# Fitting an antibody to a charged protein surface

This site on a bacterial HTH hxlR-type domain-containing protein poses a mixed chemical problem: arginines and glutamates lie beside tryptophan, leucine and alanine on a largely helical surface. A binder must compensate the charges it takes out of water while covering their nonpolar neighbours.

Target: MSTRSAKAGPNPYKDGINAAIDLFHRRWTMRILWELRSGPVNFRALQTACAEVSSSVLNVRLAELREARLVEHASGEGYSLTRWGQELLAAMEPLVLWAGRWQKSQRKP

Starting antibody Fv: VH: QVQLQQWGAGLLKPSETLSLTCAVYGGSLRGYGWSWIRQPPGKGLEWIGEILNFLITNYNPSLKSRVTMSVDTSKNQFSLKVSSVTAADTAVYFCARYDLRILALDVWGKGTTVTVSS VL: QSVLTQPPSASGTPGQRVSISCSGSSSDFANSYVWWYQQLPGTAPKLLIFLNDQRPSGVPDRFSGSKSGTSASLAISGLRSEDEADYYCAAAMSRQNVIVFGTGTKVTVL

A model of the two together, with the target as the first chain:
Amino acid sequence: MSTRSAKAGPNPYKDGINAAIDLFHRRWTMRILWELRSGPVNFRALQTACAEVSSSVLNVRLAELREARLVEHASGEGYSLTRWGQELLAAMEPLVLWAGRWQKSQRKP
Amino acid sequence: QVQLQQWGAGLLKPSETLSLTCAVYGGSLRGYGWSWIRQPPGKGLEWIGEILNFLITNYNPSLKSRVTMSVDTSKNQFSLKVSSVTAADTAVYFCARYDLRILALDVWGKGTTVTVSS
Amino acid sequence: QSVLTQPPSASGTPGQRVSISCSGSSSDFANSYVWWYQQLPGTAPKLLIFLNDQRPSGVPDRFSGSKSGTSASLAISGLRSEDEADYYCAAAMSRQNVIVFGTGTKVTVL
């Protein structure tokens, strides 16, 4: 992730939303966050919950989420959301609801 | 203006269950976090737990085994239960809103005094 | 586990500047935003500072906050008798998934 950004723009949130988009667009990233919403989950259980995603892909996604401090791992307990990960899920709900309504409006029967 | 009104039984015997309710006026429960905080007489503030936007529940580890929080969306209310109370649970209990945009508890109830008799 | 330590008391005369420290020991606190409360006797806490140094509408600009690493500070310039209260810092600790309040500081105006 680049640390260089345009200076002095009228929208100081551009870097943050761009960083979040860089995480979200990867397959499985949002699904992993969702599956961790109720507490620690071990690797195998996550794999099952994510439609038997390959170990290689799951490992990469978890590493990315840990680097972003949205997920952590404790030996013997598994993977869990940090508070930042929990706040992200909570903050995304209006977008999820809006997107669902928007998508339905595009699918006129 | 969002306002919080809280109520519940103020005098309990040891081993009873503390039950408090907080009603939200002038706004929705959705999109915010909702916390309970307590303050024993002459002491500091202690966070008890929260529900983040109906999705995630966190409790203070020191209280986790005895605490349950819940939401009633039809009444725009959230509630706290603390089981097996002792004199150590005597405190003023506050409900409060966590605003995800400012990352702080910004609106507070007026407090409910709870006394656990000896 | 996480503790935010404040001095138990601070005092000053009207017009003076009083500072209250809030110290954590963990990298979790170092990476968190801090917020501050004023609690007048017999009342609920009132949010005074959020996001380290931002004031809510209605809070006078003589209240200011700062944070660097594991240390945060609330400053009250132009101290007034009405500022006599308890003051608490707070933060959400990401790794522990908890909110922690500081130990509290009683400010006395003489």

All structures and binding changes here are computed, with none measured at the bench. H: and L: mark the antibody's heavy and light chains, and unprefixed residues belong to the target. Numbering runs sequentially along each chain, without an antibody scheme. Each trial modifies the template, the best design so far.

## Trial 1: H:Y98T/L:S32E/L:M93I

With H:Y98T/L:S32E/L:M93I, the antibody is predicted to bind far worse. H:Y98 lies against E87 and hydrogen-bonds to it, whereas L:S32 makes no lasting contact and L:M93 only grazes R83. The variant cannot be placed reliably. Threonine's shorter reach is a plausible cause, though the swaps are not separated.

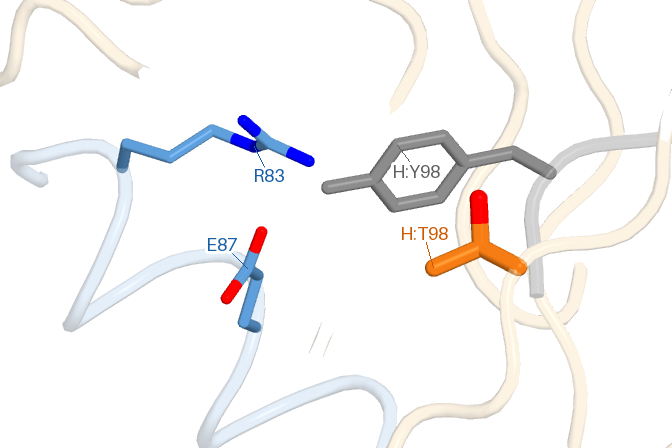
H:Y98T near R83 and E87, with the old side chain gray, the new one orange and target residues blue. In every panel, a dashed line is a polar contact in that particular model; the text follows the consensus of the predictions, so the two can differ.

## Trial 2: H:N53D/L:I99L

The predicted effect of H:N53D/L:I99L is strongly negative. H:N53 hydrogen-bonds to E93 and the A90 backbone, while L:I99 brushes R83. No dependable complex emerges, perhaps because aspartate lacks asparagine's donor group and would repel E93.

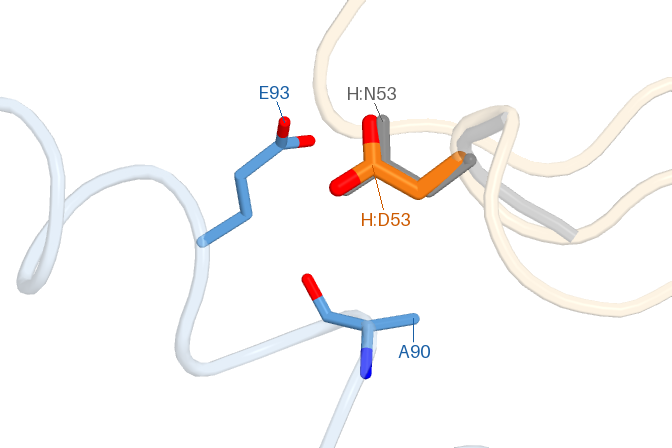
H:N53D beside A90 and E93.

## Trial 3: H:L55Q/L:N97L

H:L55Q/L:N97L has a positive predicted effect and becomes the template. L:L97 trades asparagine's hydrogen bond to Q86 for packing against T82 and R83. H:Q55 gives up leucine's packing on W34 and L89, merely skimming W34, and H:N53 loses its bond to the A90 backbone. Covering the carbon-rich parts of T82 and R83 may outweigh these losses, but neither swap is tested alone.

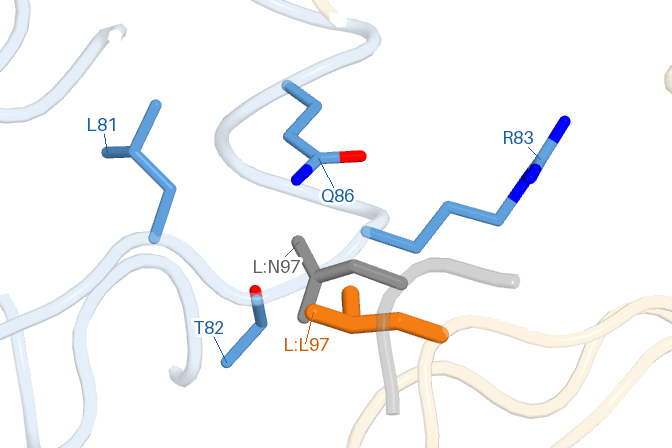
L:N97L with L81, T82, R83 and Q86.

## Trial 4: H:L100K/H:L103Y

H:L100K/H:L103Y is predicted to bind much worse. In the template, H:L100 rests on E87 and A90, and H:L103 on W84. Lysine might seem a natural partner for E87, yet the variant finds no convincing position. Burying its charge or accommodating the larger tyrosine may be too costly.

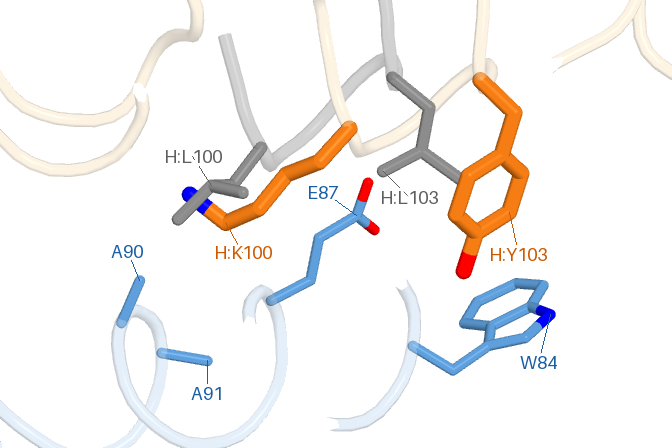
H:L100K/H:L103Y near W84, E87, A90 and A91.

## Trial 5: L:S94G/L:R95H

For L:S94G/L:R95H, the predicted effect is sharply negative. L:S94 hydrogen-bonds to the backbone of R83 and W84, and L:R95 forms a salt bridge with E72. Glycine removes the hydroxyl and adds flexibility, while histidine is shorter and mostly neutral. Either could explain why the variant's placement is uncertain.

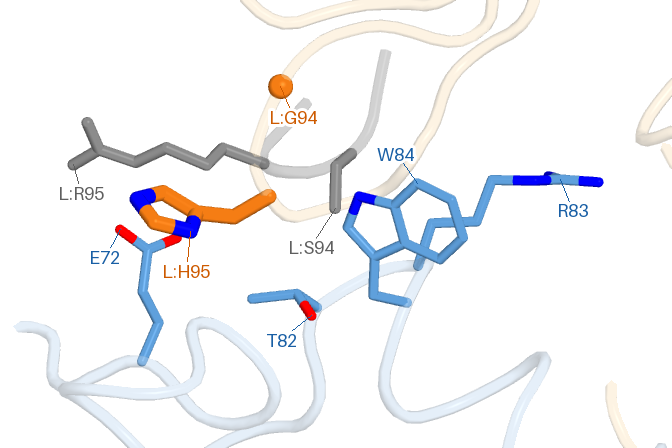
L:S94G/L:R95H overlaid on the template's pose, with E72, T82, R83 and W84.

## Trial 6: H:N58L/L:L97T

Predicted binding is far worse after H:N58L/L:L97T. Leucine cannot reproduce the H:N58 hydrogen bond to Q86, and threonine offers T82 and R83 less nonpolar surface than L:L97. Without a trustworthy model of the complex, both explanations remain inferences.

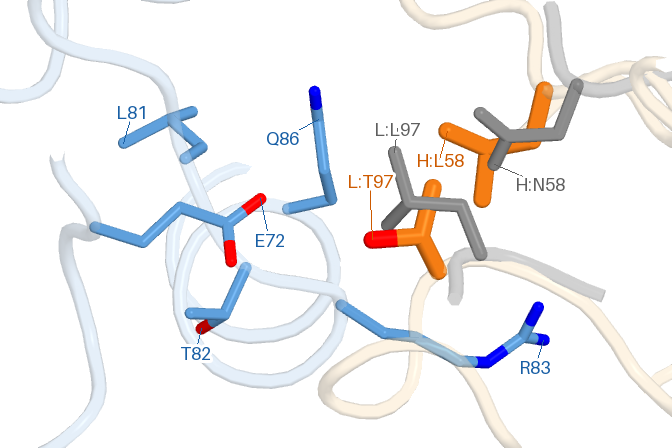
H:N58L/L:L97T around T82, R83 and Q86.

## Trial 7: H:L52F/L:R95N

H:L52F/L:R95N has a large negative predicted effect. H:L52 only just reaches Q86, while L:R95 packs and pairs its charge with E72. The new contacts cannot be established, but phenylalanine may crowd the helix, and asparagine lacks arginine's length and charge.

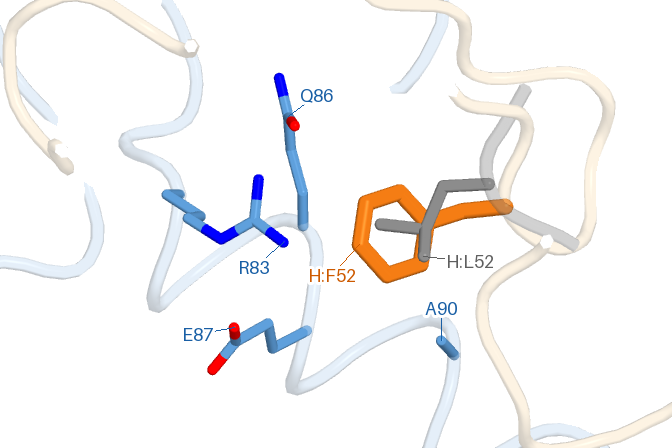
H:L52F with R83, Q86, E87 and A90.

## Trial 8: H:I56D/L:N31V

The H:I56D/L:N31V variant is predicted to bind much worse. H:I56 leans on Q86, and L:N31 now touches R69 only lightly. No clear binding arrangement survives. Aspartate may be costly to bury near an acidic helix, while valine offers R69 no polar partner.

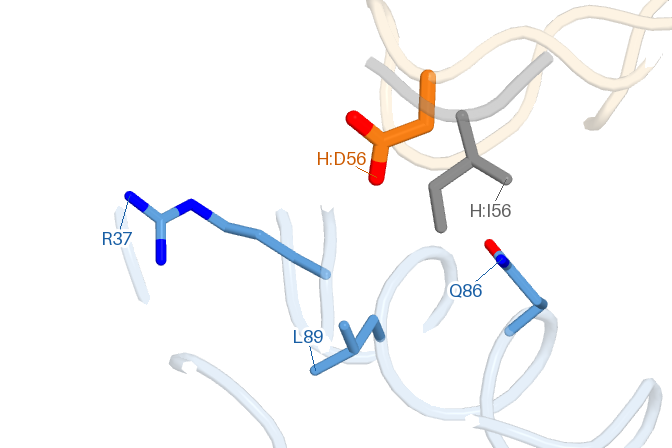
H:I56D near R37, Q86 and L89.

## Trial 9: H:F54L/L:N31Y

With H:F54L/L:N31Y, the antibody is predicted to bind better, and both swaps enter the template. L:Y31 lies against R69 and hydrogen-bonds to it, whereas neither H:F54 nor H:L54 consistently meets the target. Tyrosine's ring and hydroxyl therefore seem the likelier contributors, though this is not isolated. Elsewhere, H:Y98 gains packing on R83, L:S94 gains a hydrogen bond to T82, and L:R95 loses its salt bridge with E72.

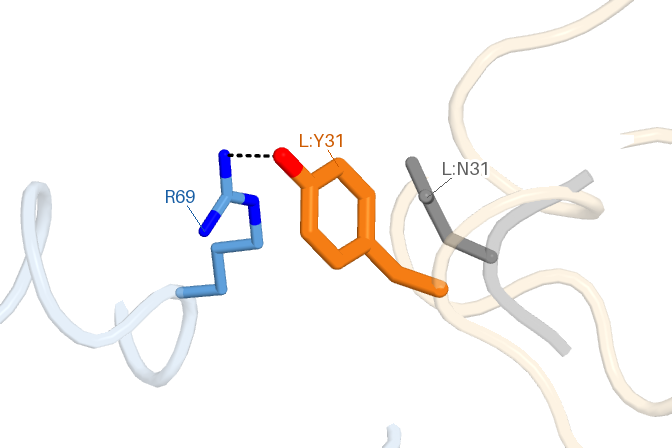
L:N31Y beside R69.

## Trial 10: H:R30S/L:Y31F/L:R95W

The predicted effect of H:R30S/L:Y31F/L:R95W is strongly negative. These swaps remove the charge pairing H:R30 with E93, strip the hydroxyl from L:Y31 beside R69, and replace the arginine lying on E72 with a bulky ring. The resulting complex is too uncertain to show which matters most.

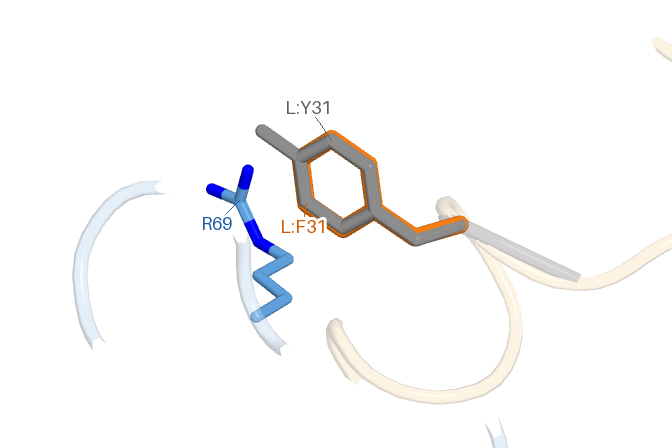
L:Y31F superimposed on the template's pose, beside R69.

## Trial 11: H:I56M/L:L97E

H:I56M/L:L97E is predicted to bind far worse. Flexible methionine replaces the branched side chain against Q86, and glutamate replaces the leucine covering T82 and R83. Despite the possible attraction to R83, no reliable complex forms. This pocket may prefer nonpolar cover to an opposite charge.

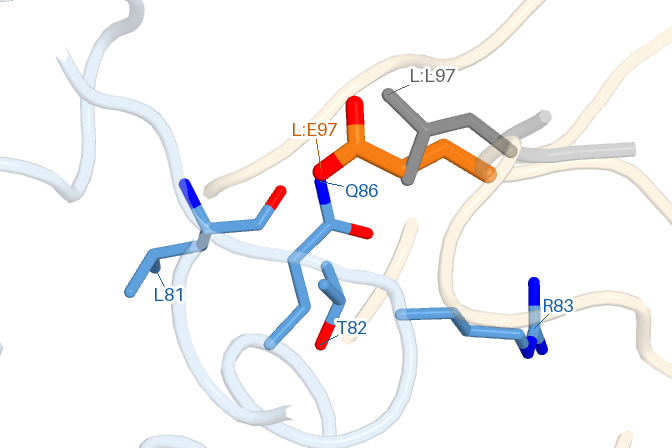
L:L97E placed on the template's pose, with L81, T82, R83 and Q86.

## Trial 12: H:L105M/L:Y31D/L:L97P

H:L105M/L:Y31D/L:L97P has a negative predicted effect. L:D31 stays against R69 and forms a salt bridge there, but L:P97 keeps only R83 of leucine's partners, losing T82. H:M105, like the leucine before it, makes no persistent contact. Reduced packing or proline's constrained backbone may outweigh the new charge pair.

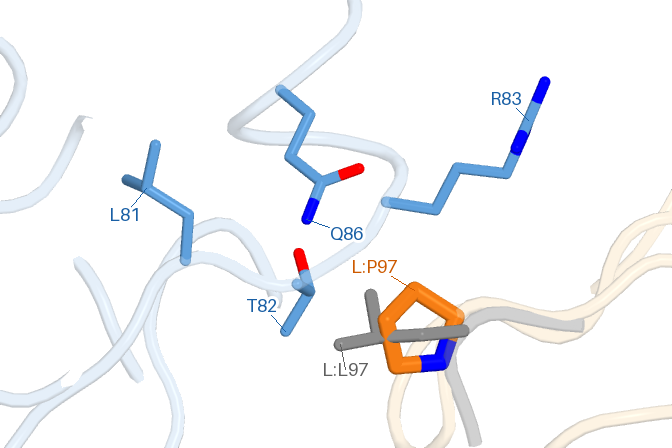
L:L97P with L81, T82, R83 and Q86.

## Trial 13: H:L100F/L:S94Q

After H:L100F/L:S94Q, predicted binding is much worse. H:F100 keeps contact with E87 and adds A90. L:Q94 retains main-chain pairing with R83 and a bond to the W84 backbone, but loses serine's further hydrogen bonds to T82 and the R83 backbone. Packing on R83 is gained by L:Q94 and H:L52 and lost by L:I99. Glutamine may be too long for serine's close-range network, although phenylalanine could also contribute.

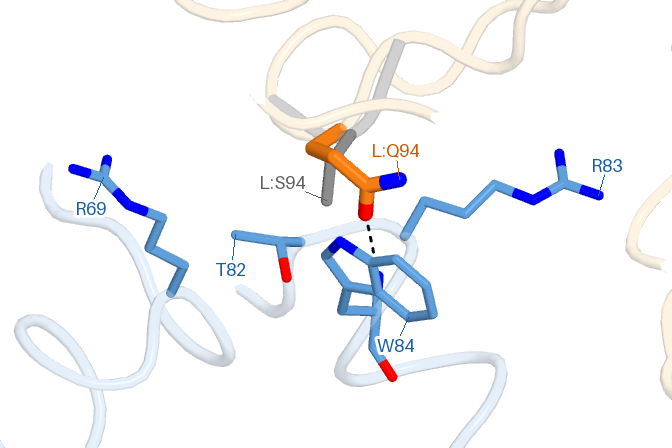
L:S94Q among R69, T82, R83 and W84.

## Trial 14: H:L52Y/L:S94Y

For H:L52Y/L:S94Y, the predicted effect is heavily negative. H:Y52 adds A90 to its contacts with Q86 and E87. L:Y94 spreads over R69, T82 and W84, but of serine's hydrogen bonds it keeps only the main-chain pairing with R83. L:I99 again loses its R83 packing. Broader contact apparently fails to replace well-placed hydrogen bonds.

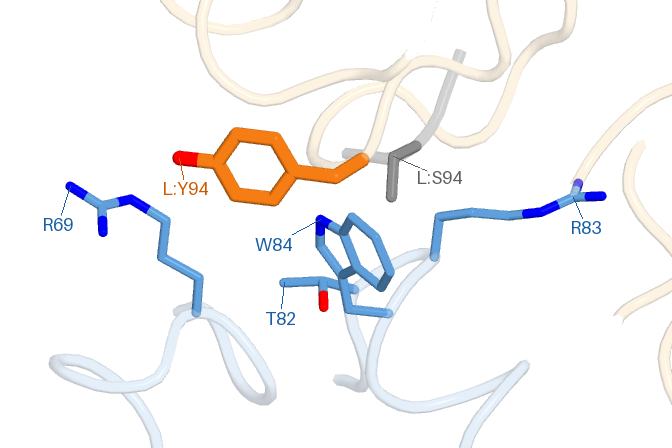
L:S94Y among R69, T82, R83 and W84.

## Trial 15: H:I56S/L:S32E/L:Y33P

H:I56S/L:S32E/L:Y33P is predicted to bind better and is carried forward. The smaller H:S56 and L:P33 preserve packing on Q86 and W84 respectively. L:E32 hydrogen-bonds to W84, where serine had no regular partner. H:Y98 gains a hydrogen bond to R83, H:L100 reaches A91, and L:D28 forms a salt bridge with R69 as L:Y31 loses its hydrogen bond there. Smaller side chains may let the loops settle closer. L:S32E also appears in trial 1, showing why a combined result cannot judge each swap.

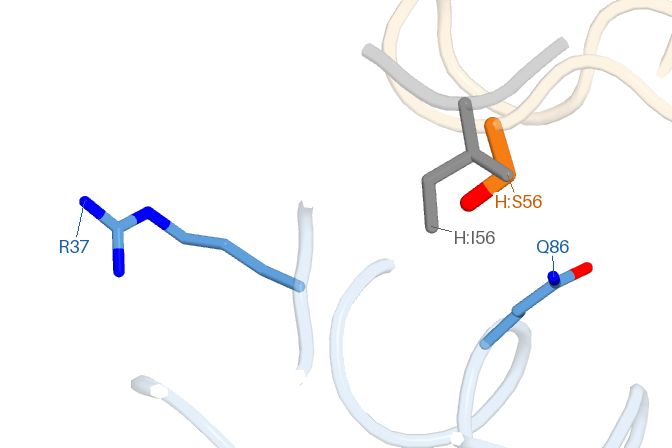
H:I56S near R37 and Q86.

## The final design

The best design comes from trial 15. It carries H:F54L/H:L55Q/H:I56S and L:N31Y/L:S32E/L:Y33P/L:N97L, has a confidently modelled interface, and is predicted to bind far better than the starting antibody.

Final sequence: VH: QVQLQQWGAGLLKPSETLSLTCAVYGGSLRGYGWSWIRQPPGKGLEWIGEILNLQSTNYNPSLKSRVTMSVDTSKNQFSLKVSSVTAADTAVYFCARYDLRILALDVWGKGTTVTVSS VL: QSVLTQPPSASGTPGQRVSISCSGSSSDFAYEPVWWYQQLPGTAPKLLIFLNDQRPSGVPDRFSGSKSGTSASLAISGLRSEDEADYYCAAAMSRQLVIVFGTGTKVTVL

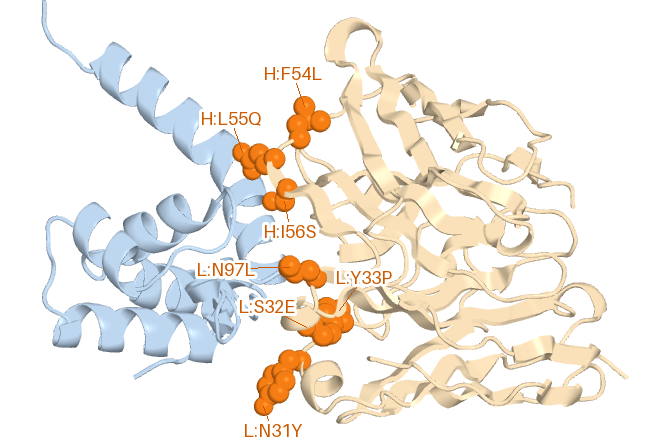
The final complex, with the target pale blue, the binder pale orange and side chains that differ from the start as orange spheres.

## What this target wants

The predictions favor a binder centred on the stretch from T82 to E87. They favor a small hydrogen-bonding side chain at L:S94, nonpolar cover from L:L97 over T82 and R83, and a hydroxyl-bearing ring at H:Y98 between R83 and E87. Leucines H:L52, H:L100 and H:L103 line the helix, while the amides H:N58 and H:N53 bond to Q86 and E93.

Opposite charges complete the modelled interface: H:E50 with R83, H:R30 with E93, L:D28 with R69, and L:R95 with E72, although this last bridge comes and goes and L:R95 sits near the like-charged R69. The favored combination also puts L:Y31 against R69, compact residues at H:S56 and L:P33, and an acceptor at L:E32 for W84.

Because every trial combines swaps, the cautions are inferences. The predictions argue against enlarging L:S94 or removing its hydroxyl, replacing L:L97 with polar residues or proline, putting aspartate at heavy positions 53 or 56, and exchanging the helix-facing leucines for aromatic or charged residues. They favor preserving the central hydrogen bonds and packing over trading them for extra bulk or another salt bridge.